The binder, an antibody Fv, covered a surface on an ABM domain-containing protein from Gammaproteobacteria where helices and their connecting loops lie beside a β-strand. All structures and binding effects described here came from computation, not measurement.

Target sequence: MAILELVTFKLAAGISNTEFLAENEKLNNWVKSQPGFEYRALAQAEDGSWTDTVFWQNMENASAAQQSFGEEPSLQGMMKVIDMESVKVDHQQIHTMQAPA

Starting design: VH: QVQLVQSGAEVKKPGSSVKVSCKASGGTLSKHWIGWVRQAPGQGLEWVGSVFPSSGATNYARKFQGRVTITADKSSNIAYMELTSLRFEDTAVYYCARLERNELKGTLKLPSLYIDVWGQGTTVTVSS VL: QSALTQPPSASGSPGQSVTISCTGTYNDIGNNNYVSWYQQHAGKVPKLMIFEDSKRPSGVPDRFSGSKSGNTASLTVSGLQAEDEADYYCSSSNAYFNIQVFGGGTKLTVL

Residues are numbered sequentially along each chain, not by an antibody convention.

## Candidate 1

Heavy-chain R101Y/G106D was combined with light-chain N32L. In CDR-H3, R101 had hydrogen-bonded to target Q66 and touched Q67, while G106 had no steady contact. N32, in CDR-L1, had bonded to the backbone of target V89. Should these substitutions be adopted, the prediction ran, the target would be held far more weakly. No reliable pose emerged, though losing polar partners for the target was a plausible cause.

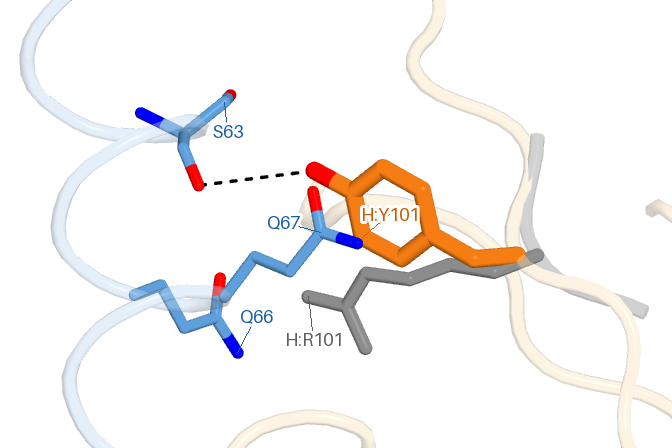
Heavy-chain R101Y near target S63, Q66 and Q67, with the old side chain gray, the new one orange and target residues blue. In every panel, a dashed line is a polar contact in that particular model; the text follows the consensus of the predictions, so the two can differ.

## Candidate 2

Heavy-chain W33Y was paired with light-chain Y26N. W33, in CDR-H1, had rested on target G70 and E71; Y26, in CDR-L1, had no regular partner. The computed consequence was that binding worsened. The complex could not be modelled with confidence, and neither substitution could be singled out.

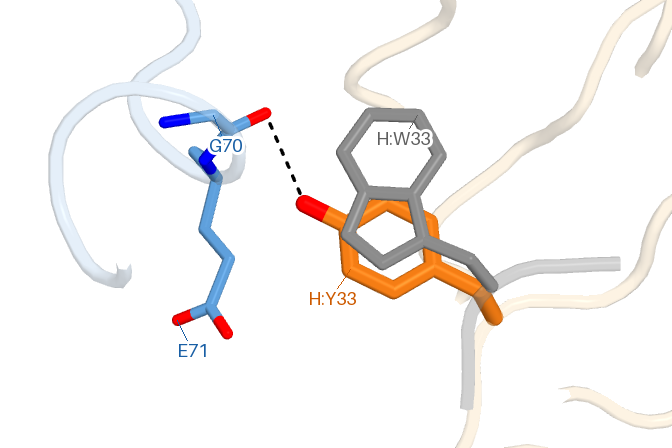
Heavy-chain W33Y beside target G70 and E71.

## Candidate 3

Light-chain Y26W/N32R altered the same non-contacting tyrosine and the asparagine bonded to target V89. With this pair included, the binder was predicted to underperform the working design. Its placement was uncertain, but arginine may have been too long to preserve the backbone bond.

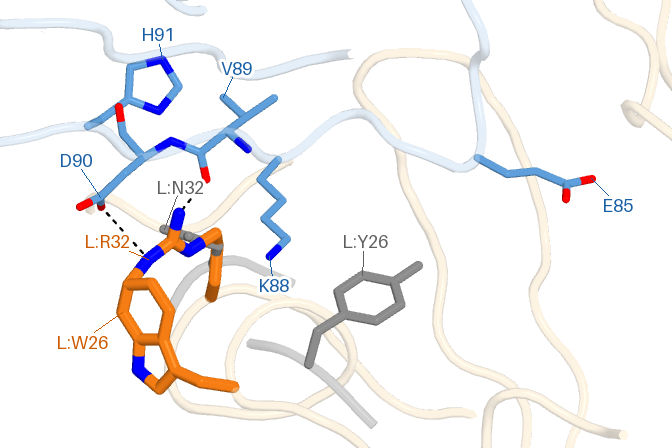
Light-chain Y26W/N32R with target E85 and K88 through H91.

## Candidate 4

Heavy-chain A57V enlarged a CDR-H2 residue that had touched target E71. Predicted binding was on par with that of the working design, which was retained. Valine additionally reached target E72, P73 and M79, but light-chain Y96 lost its backbone hydrogen bond to target Q66, perhaps offsetting the gain.

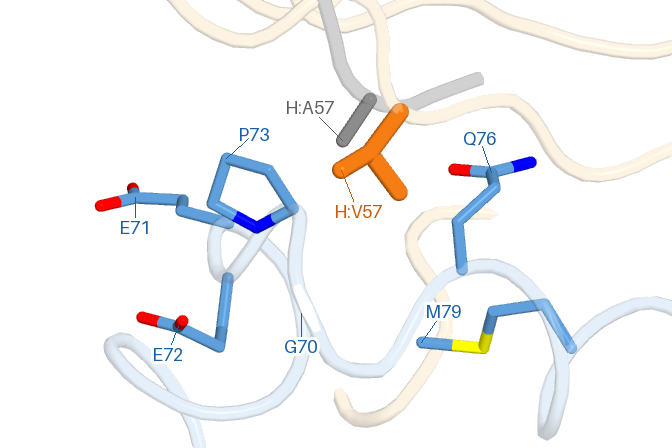
Heavy-chain A57V among target G70 through P73, Q76 and M79.

## Candidate 5

Heavy-chain A57V/T58A came with light-chain N31R. A57 had touched target E71, T58 had bonded to target Q76 through backbone and side chain, and N31 in CDR-L1 had no steady contact. Adopting the set was expected to loosen the hold on the target. No trustworthy pose resulted. Since A57V alone had been neutral, suspicion fell on the missing threonine hydroxyl or the new arginine.

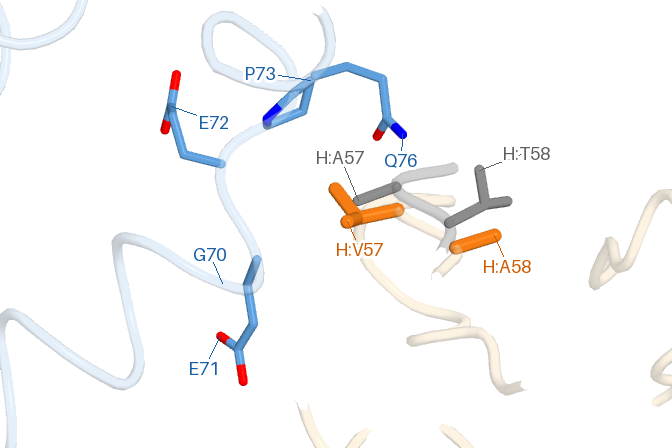
Heavy-chain A57V/T58A near target G70 through P73 and Q76.

## Candidate 6

Heavy-chain W33N/R101H and light-chain N32T replaced residues that had met target G70 and E71, Q66 and Q67, and V89, respectively. The modelled consequence was much poorer binding. The pose was unresolved; shrinking several contacting side chains together probably removed too much support.

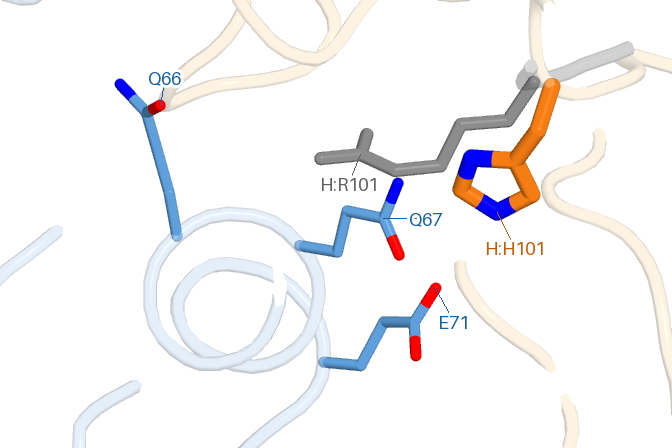
Heavy-chain R101H with target Q66, Q67 and E71.

## Candidate 7

Heavy-chain A57M put a long, flexible side chain where alanine had touched target E71. With it, the binder was predicted to outbind the working design, and the substitution was carried forward. Methionine lay against target G70, E71, E72, L75, Q76 and M79, apparently filling nonpolar space that the shorter, branched valine could not. This seemed to outweigh the loss of contacts from heavy-chain N59 to target M84 and from light-chain Y96 to target F69, along with the Y96 backbone bond to target Q66.

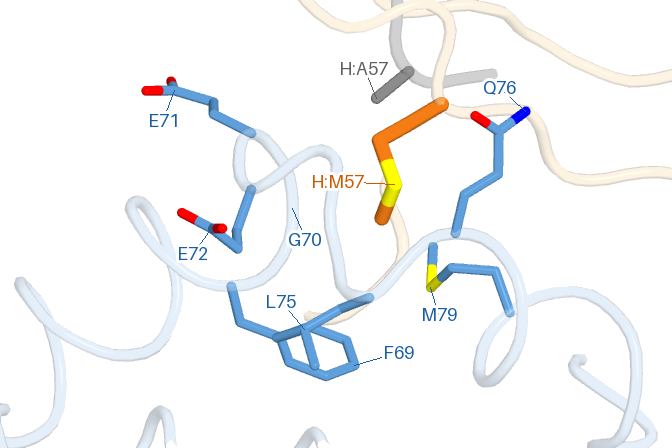
Heavy-chain A57M among target F69 through E72, L75, Q76 and M79.

## Candidate 8

Light-chain F97L changed a CDR-L3 residue nestled among target F69, M79, M84 and V87. Computed binding was far worse than that of the working design, and no dependable pose was found. Leucine is also hydrophobic, so this patch probably needed the size and flat face of the aromatic ring.

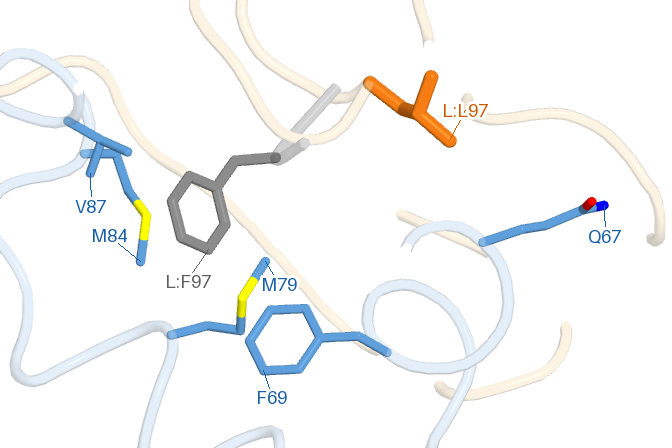
Light-chain F97L, laid onto the earlier design's pose, with target Q67, F69, M79, M84 and V87.

## Candidate 9

Light-chain N32Y/Y96S replaced the asparagine bonded to target V89 and a CDR-L3 tyrosine lying against target Q66 and V89. Should the pair be adopted, the model indicated, the target would be held more weakly. The pose shifted: Y32 bonded to target D90, S96 only grazed target M84 and V87, and light-chain F97 left target F69 and M79. New bonds from heavy-chain W33 and R101 to target E71 apparently could not repay the lost aromatic packing.

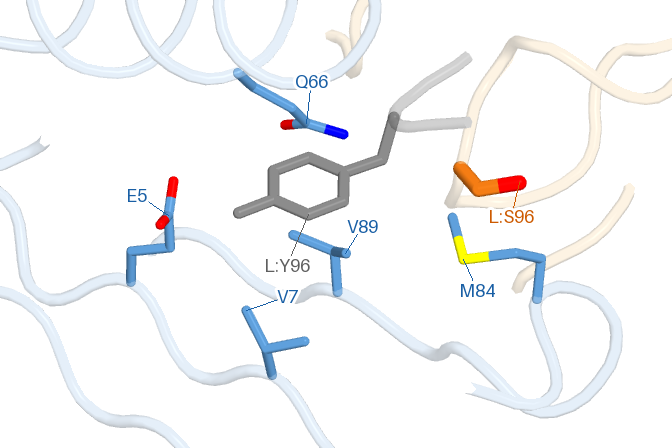
Light-chain Y96S with target E5, V7, Q66, M84 and V89.

## Candidate 10

Heavy-chain W33H was paired with light-chain N94I. W33 had rested on target G70, and N94, in CDR-L3, had skimmed target M84 and V87. Binding improved in the prediction, and both substitutions entered the working design. H33 hydrogen-bonded to target E71, heavy-chain R101 formed a salt bridge with the same glutamate, and I94 settled against target M84. A donor beside a carboxylate and a hydrocarbon beside methionine both made chemical sense, but their contributions were not separated.

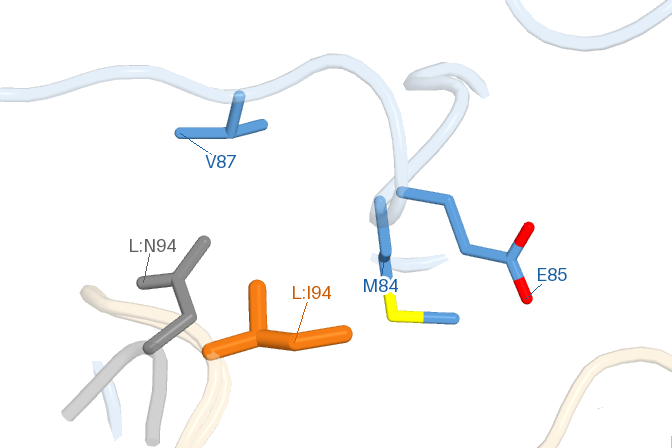
Light-chain N94I beside target M84, E85 and V87.

## Candidate 11

Heavy-chain M57H/N59W was combined with light-chain Y96E. M57 had occupied the space by target L75 and M79, and its CDR-H2 neighbor N59 had touched M79. Y96 had bonded to target E5 and contacted Q66, F69 and V89. So altered, the binder was expected to fall far short of the working design. No credible pose appeared. Disrupted nonpolar packing and a glutamate facing target E5 were both possible causes.

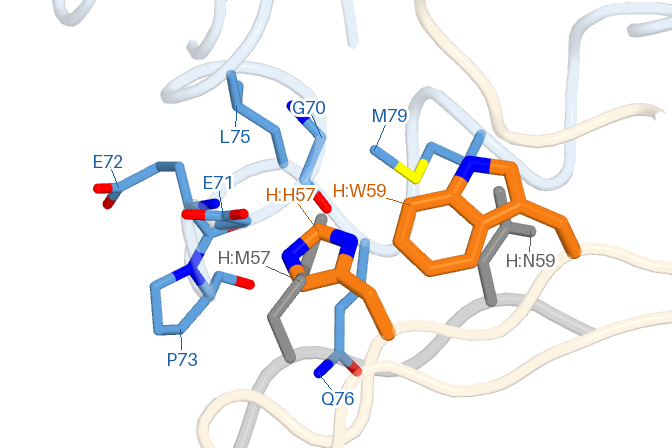
Heavy-chain M57H/N59W near target G70 through P73, L75, Q76 and M79.

## Candidate 12

Heavy-chain F52N/T107I changed a CDR-H2 ring lying on target E71 and a CDR-H3 residue that brushed target M59. Predicted binding was much worse than that of the working design. The model gave no firm placement; removing the ring may have mattered, but T107I could not be excluded.

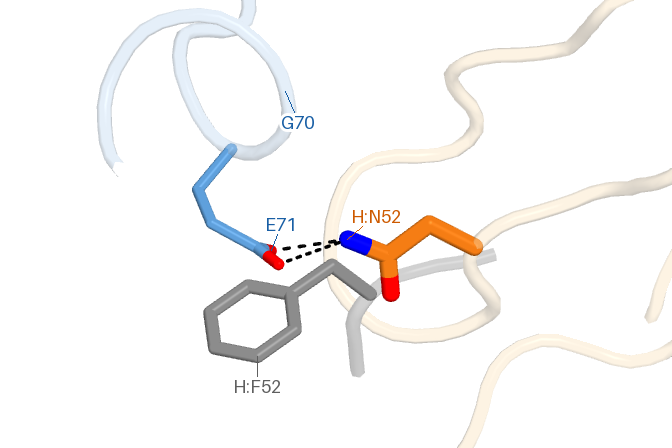
Heavy-chain F52N beside target G70 and E71.

## Candidate 13

Heavy-chain H33N replaced the histidine bonded to target E71. Adopting it was predicted to weaken the hold on the target. Asparagine made no lasting contact, and the salt bridge from heavy-chain R101 to target E71 disappeared. Polarity alone seemed insufficient here without the reach of a ring.

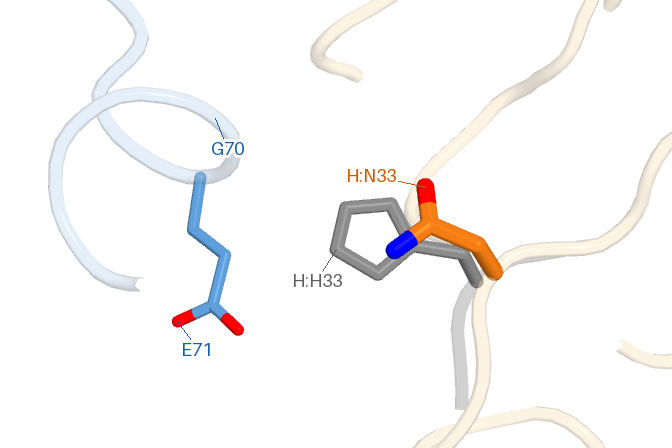
Heavy-chain H33N beside target G70 and E71.

## Candidate 14

Heavy-chain F52W came with light-chain Y96H. F52 had lain on target E71, while Y96 had engaged target E5, Q66, F69 and V89. The computed consequence was poorer binding. W52 kept its contact, but H96 lost the bond to target E5 and only brushed Q66, F69 and G70. Light-chain I94 and F97 also shed hydrophobic contacts, suggesting, without isolating the effect, that tyrosine had helped seat CDR-L3.

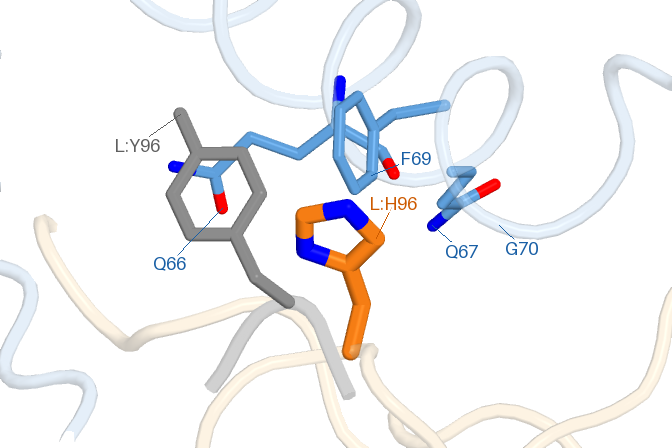
Light-chain Y96H, with the old binder laid onto the new pose, near target Q66, Q67, F69 and G70.

## Candidate 15

Heavy-chain L104P changed a CDR-H3 residue in glancing contact with target S63 and Q67. With proline included, the binder was expected to outbind the working design, and the substitution was kept. Proline itself only grazed target S63. Heavy-chain L108 gained contact with target H91 and Q92, and heavy-chain N59 with target M84, although heavy-chain H33 and R101 lost their bonds to target E71. The contacts gave no clear explanation; proline may have stiffened the loop in a useful shape.

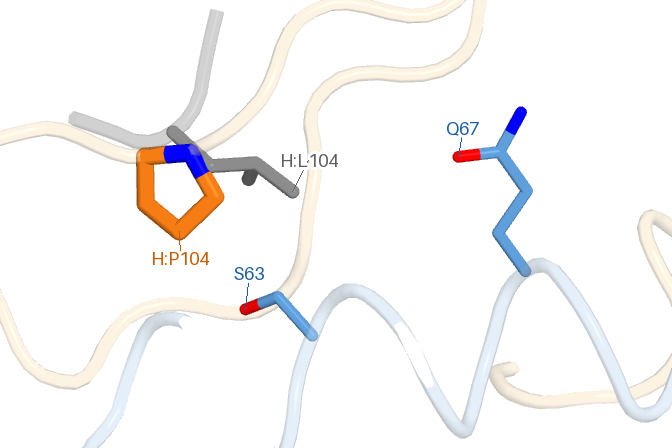
Heavy-chain L104P near target S63 and Q67.

## Candidate 16

Heavy-chain P111S was combined with light-chain D28L/N32Q. P111, in CDR-H3, had touched target Q66; in CDR-L1, D28 had no steady partner and N32 had bonded to target V89. Modelled binding was better than that of the working design, and all three were carried forward. Q32 lay against target D90 and H91 and bonded to the H91 backbone, whereas S111 made only faint contact and L28 no steady one. The longer amide plausibly suited the strand, though it was never tested alone.

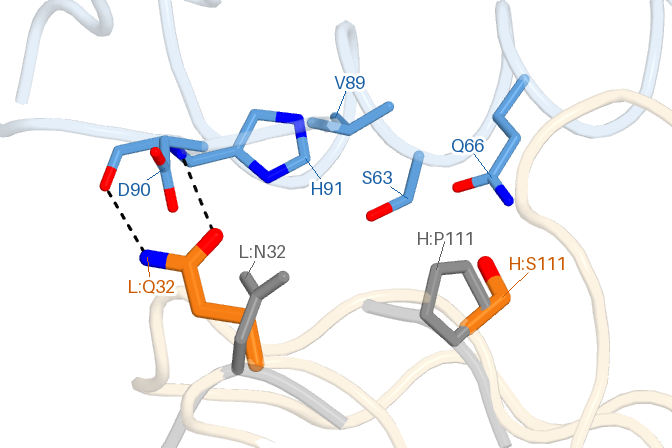
Light-chain N32Q and heavy-chain P111S with target S63, Q66, V89, D90 and H91.

## Candidate 17

Heavy-chain N59S/L108F/S111K replaced residues that had, respectively, touched target M79, packed against and backbone-bonded to target H91, and skimmed target S63 and Q66. Should the set be adopted, the prediction ran, the target would be held about equally tightly, so the working design stood. F108 spread across target M1, I3 and H91 through Q93, K111 touched target S63, and the bonds to target E71 returned. However, S59 barely reached target M79, and backbone bonds from light-chain N27 and Q32 to target V87 and H91 were lost. Gains and losses apparently balanced.

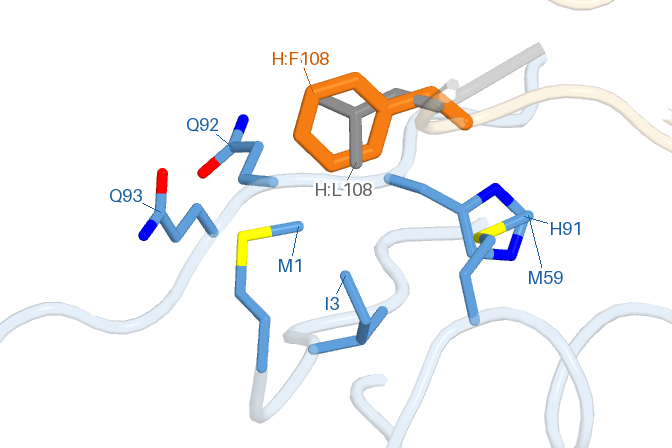
Heavy-chain L108F with target M1, I3, M59, H91, Q92 and Q93.

## What the target favored

Candidate 16 was the best design overall, with a confidently modelled interface and far better predicted binding than the start. It carried heavy-chain W33H/A57M/L104P/P111S and light-chain D28L/N32Q/N94I.

Final design: VH: QVQLVQSGAEVKKPGSSVKVSCKASGGTLSKHHIGWVRQAPGQGLEWVGSVFPSSGMTNYARKFQGRVTITADKSSNIAYMELTSLRFEDTAVYYCARLERNEPKGTLKLSSLYIDVWGQGTTVTVSS VL: QSALTQPPSASGSPGQSVTISCTGTYNLIGNQNYVSWYQQHAGKVPKLMIFEDSKRPSGVPDRFSGSKSGNTASLTVSGLQAEDEADYYCSSSIAYFNIQVFGGGTKLTVL

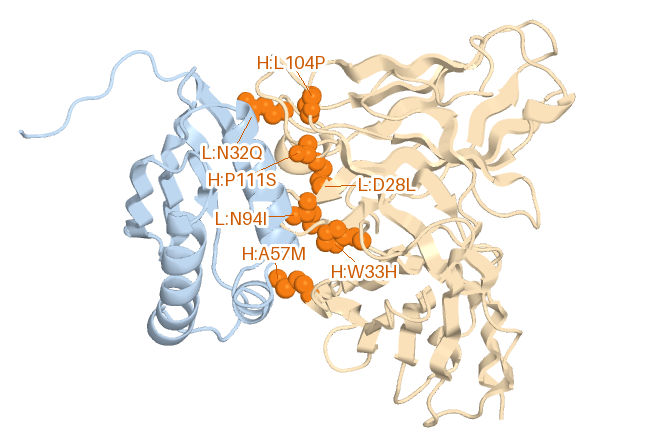
The final complex, with the target pale blue, the binder pale orange and side chains that differ from the start as orange spheres.

The predictions favored close nonpolar packing around target F69, L75, M79, M84 and V87. The clearest evidence supported phenylalanine at light-chain 97 and a long, flexible methionine at heavy-chain 57. Combined substitutions also pointed to isoleucine at light-chain 94 and to tyrosine at light-chain 96, whose ring packed while its hydroxyl could reach target E5.

Around this core, the best model placed rings at heavy-chain 33 and 52 against target G70 and E71, with proline preferred at heavy-chain 104. Heavy-chain T58 bonded to target Q76, and heavy-chain R62, never varied, formed salt bridges with target D83 and E85. Along the target strand, light-chain N27 and Q32 offered amides to the backbone, while heavy-chain L108 and L110 supplied packing.

The predictions argued against leucine at light-chain 97 and asparagine at heavy-chain 33. They also disfavored replacing heavy-chain F52, T58 or R101, or light-chain Y96, although those were only changed alongside other residues. Extra contacts brought no predicted benefit in several candidates where existing ones gave way.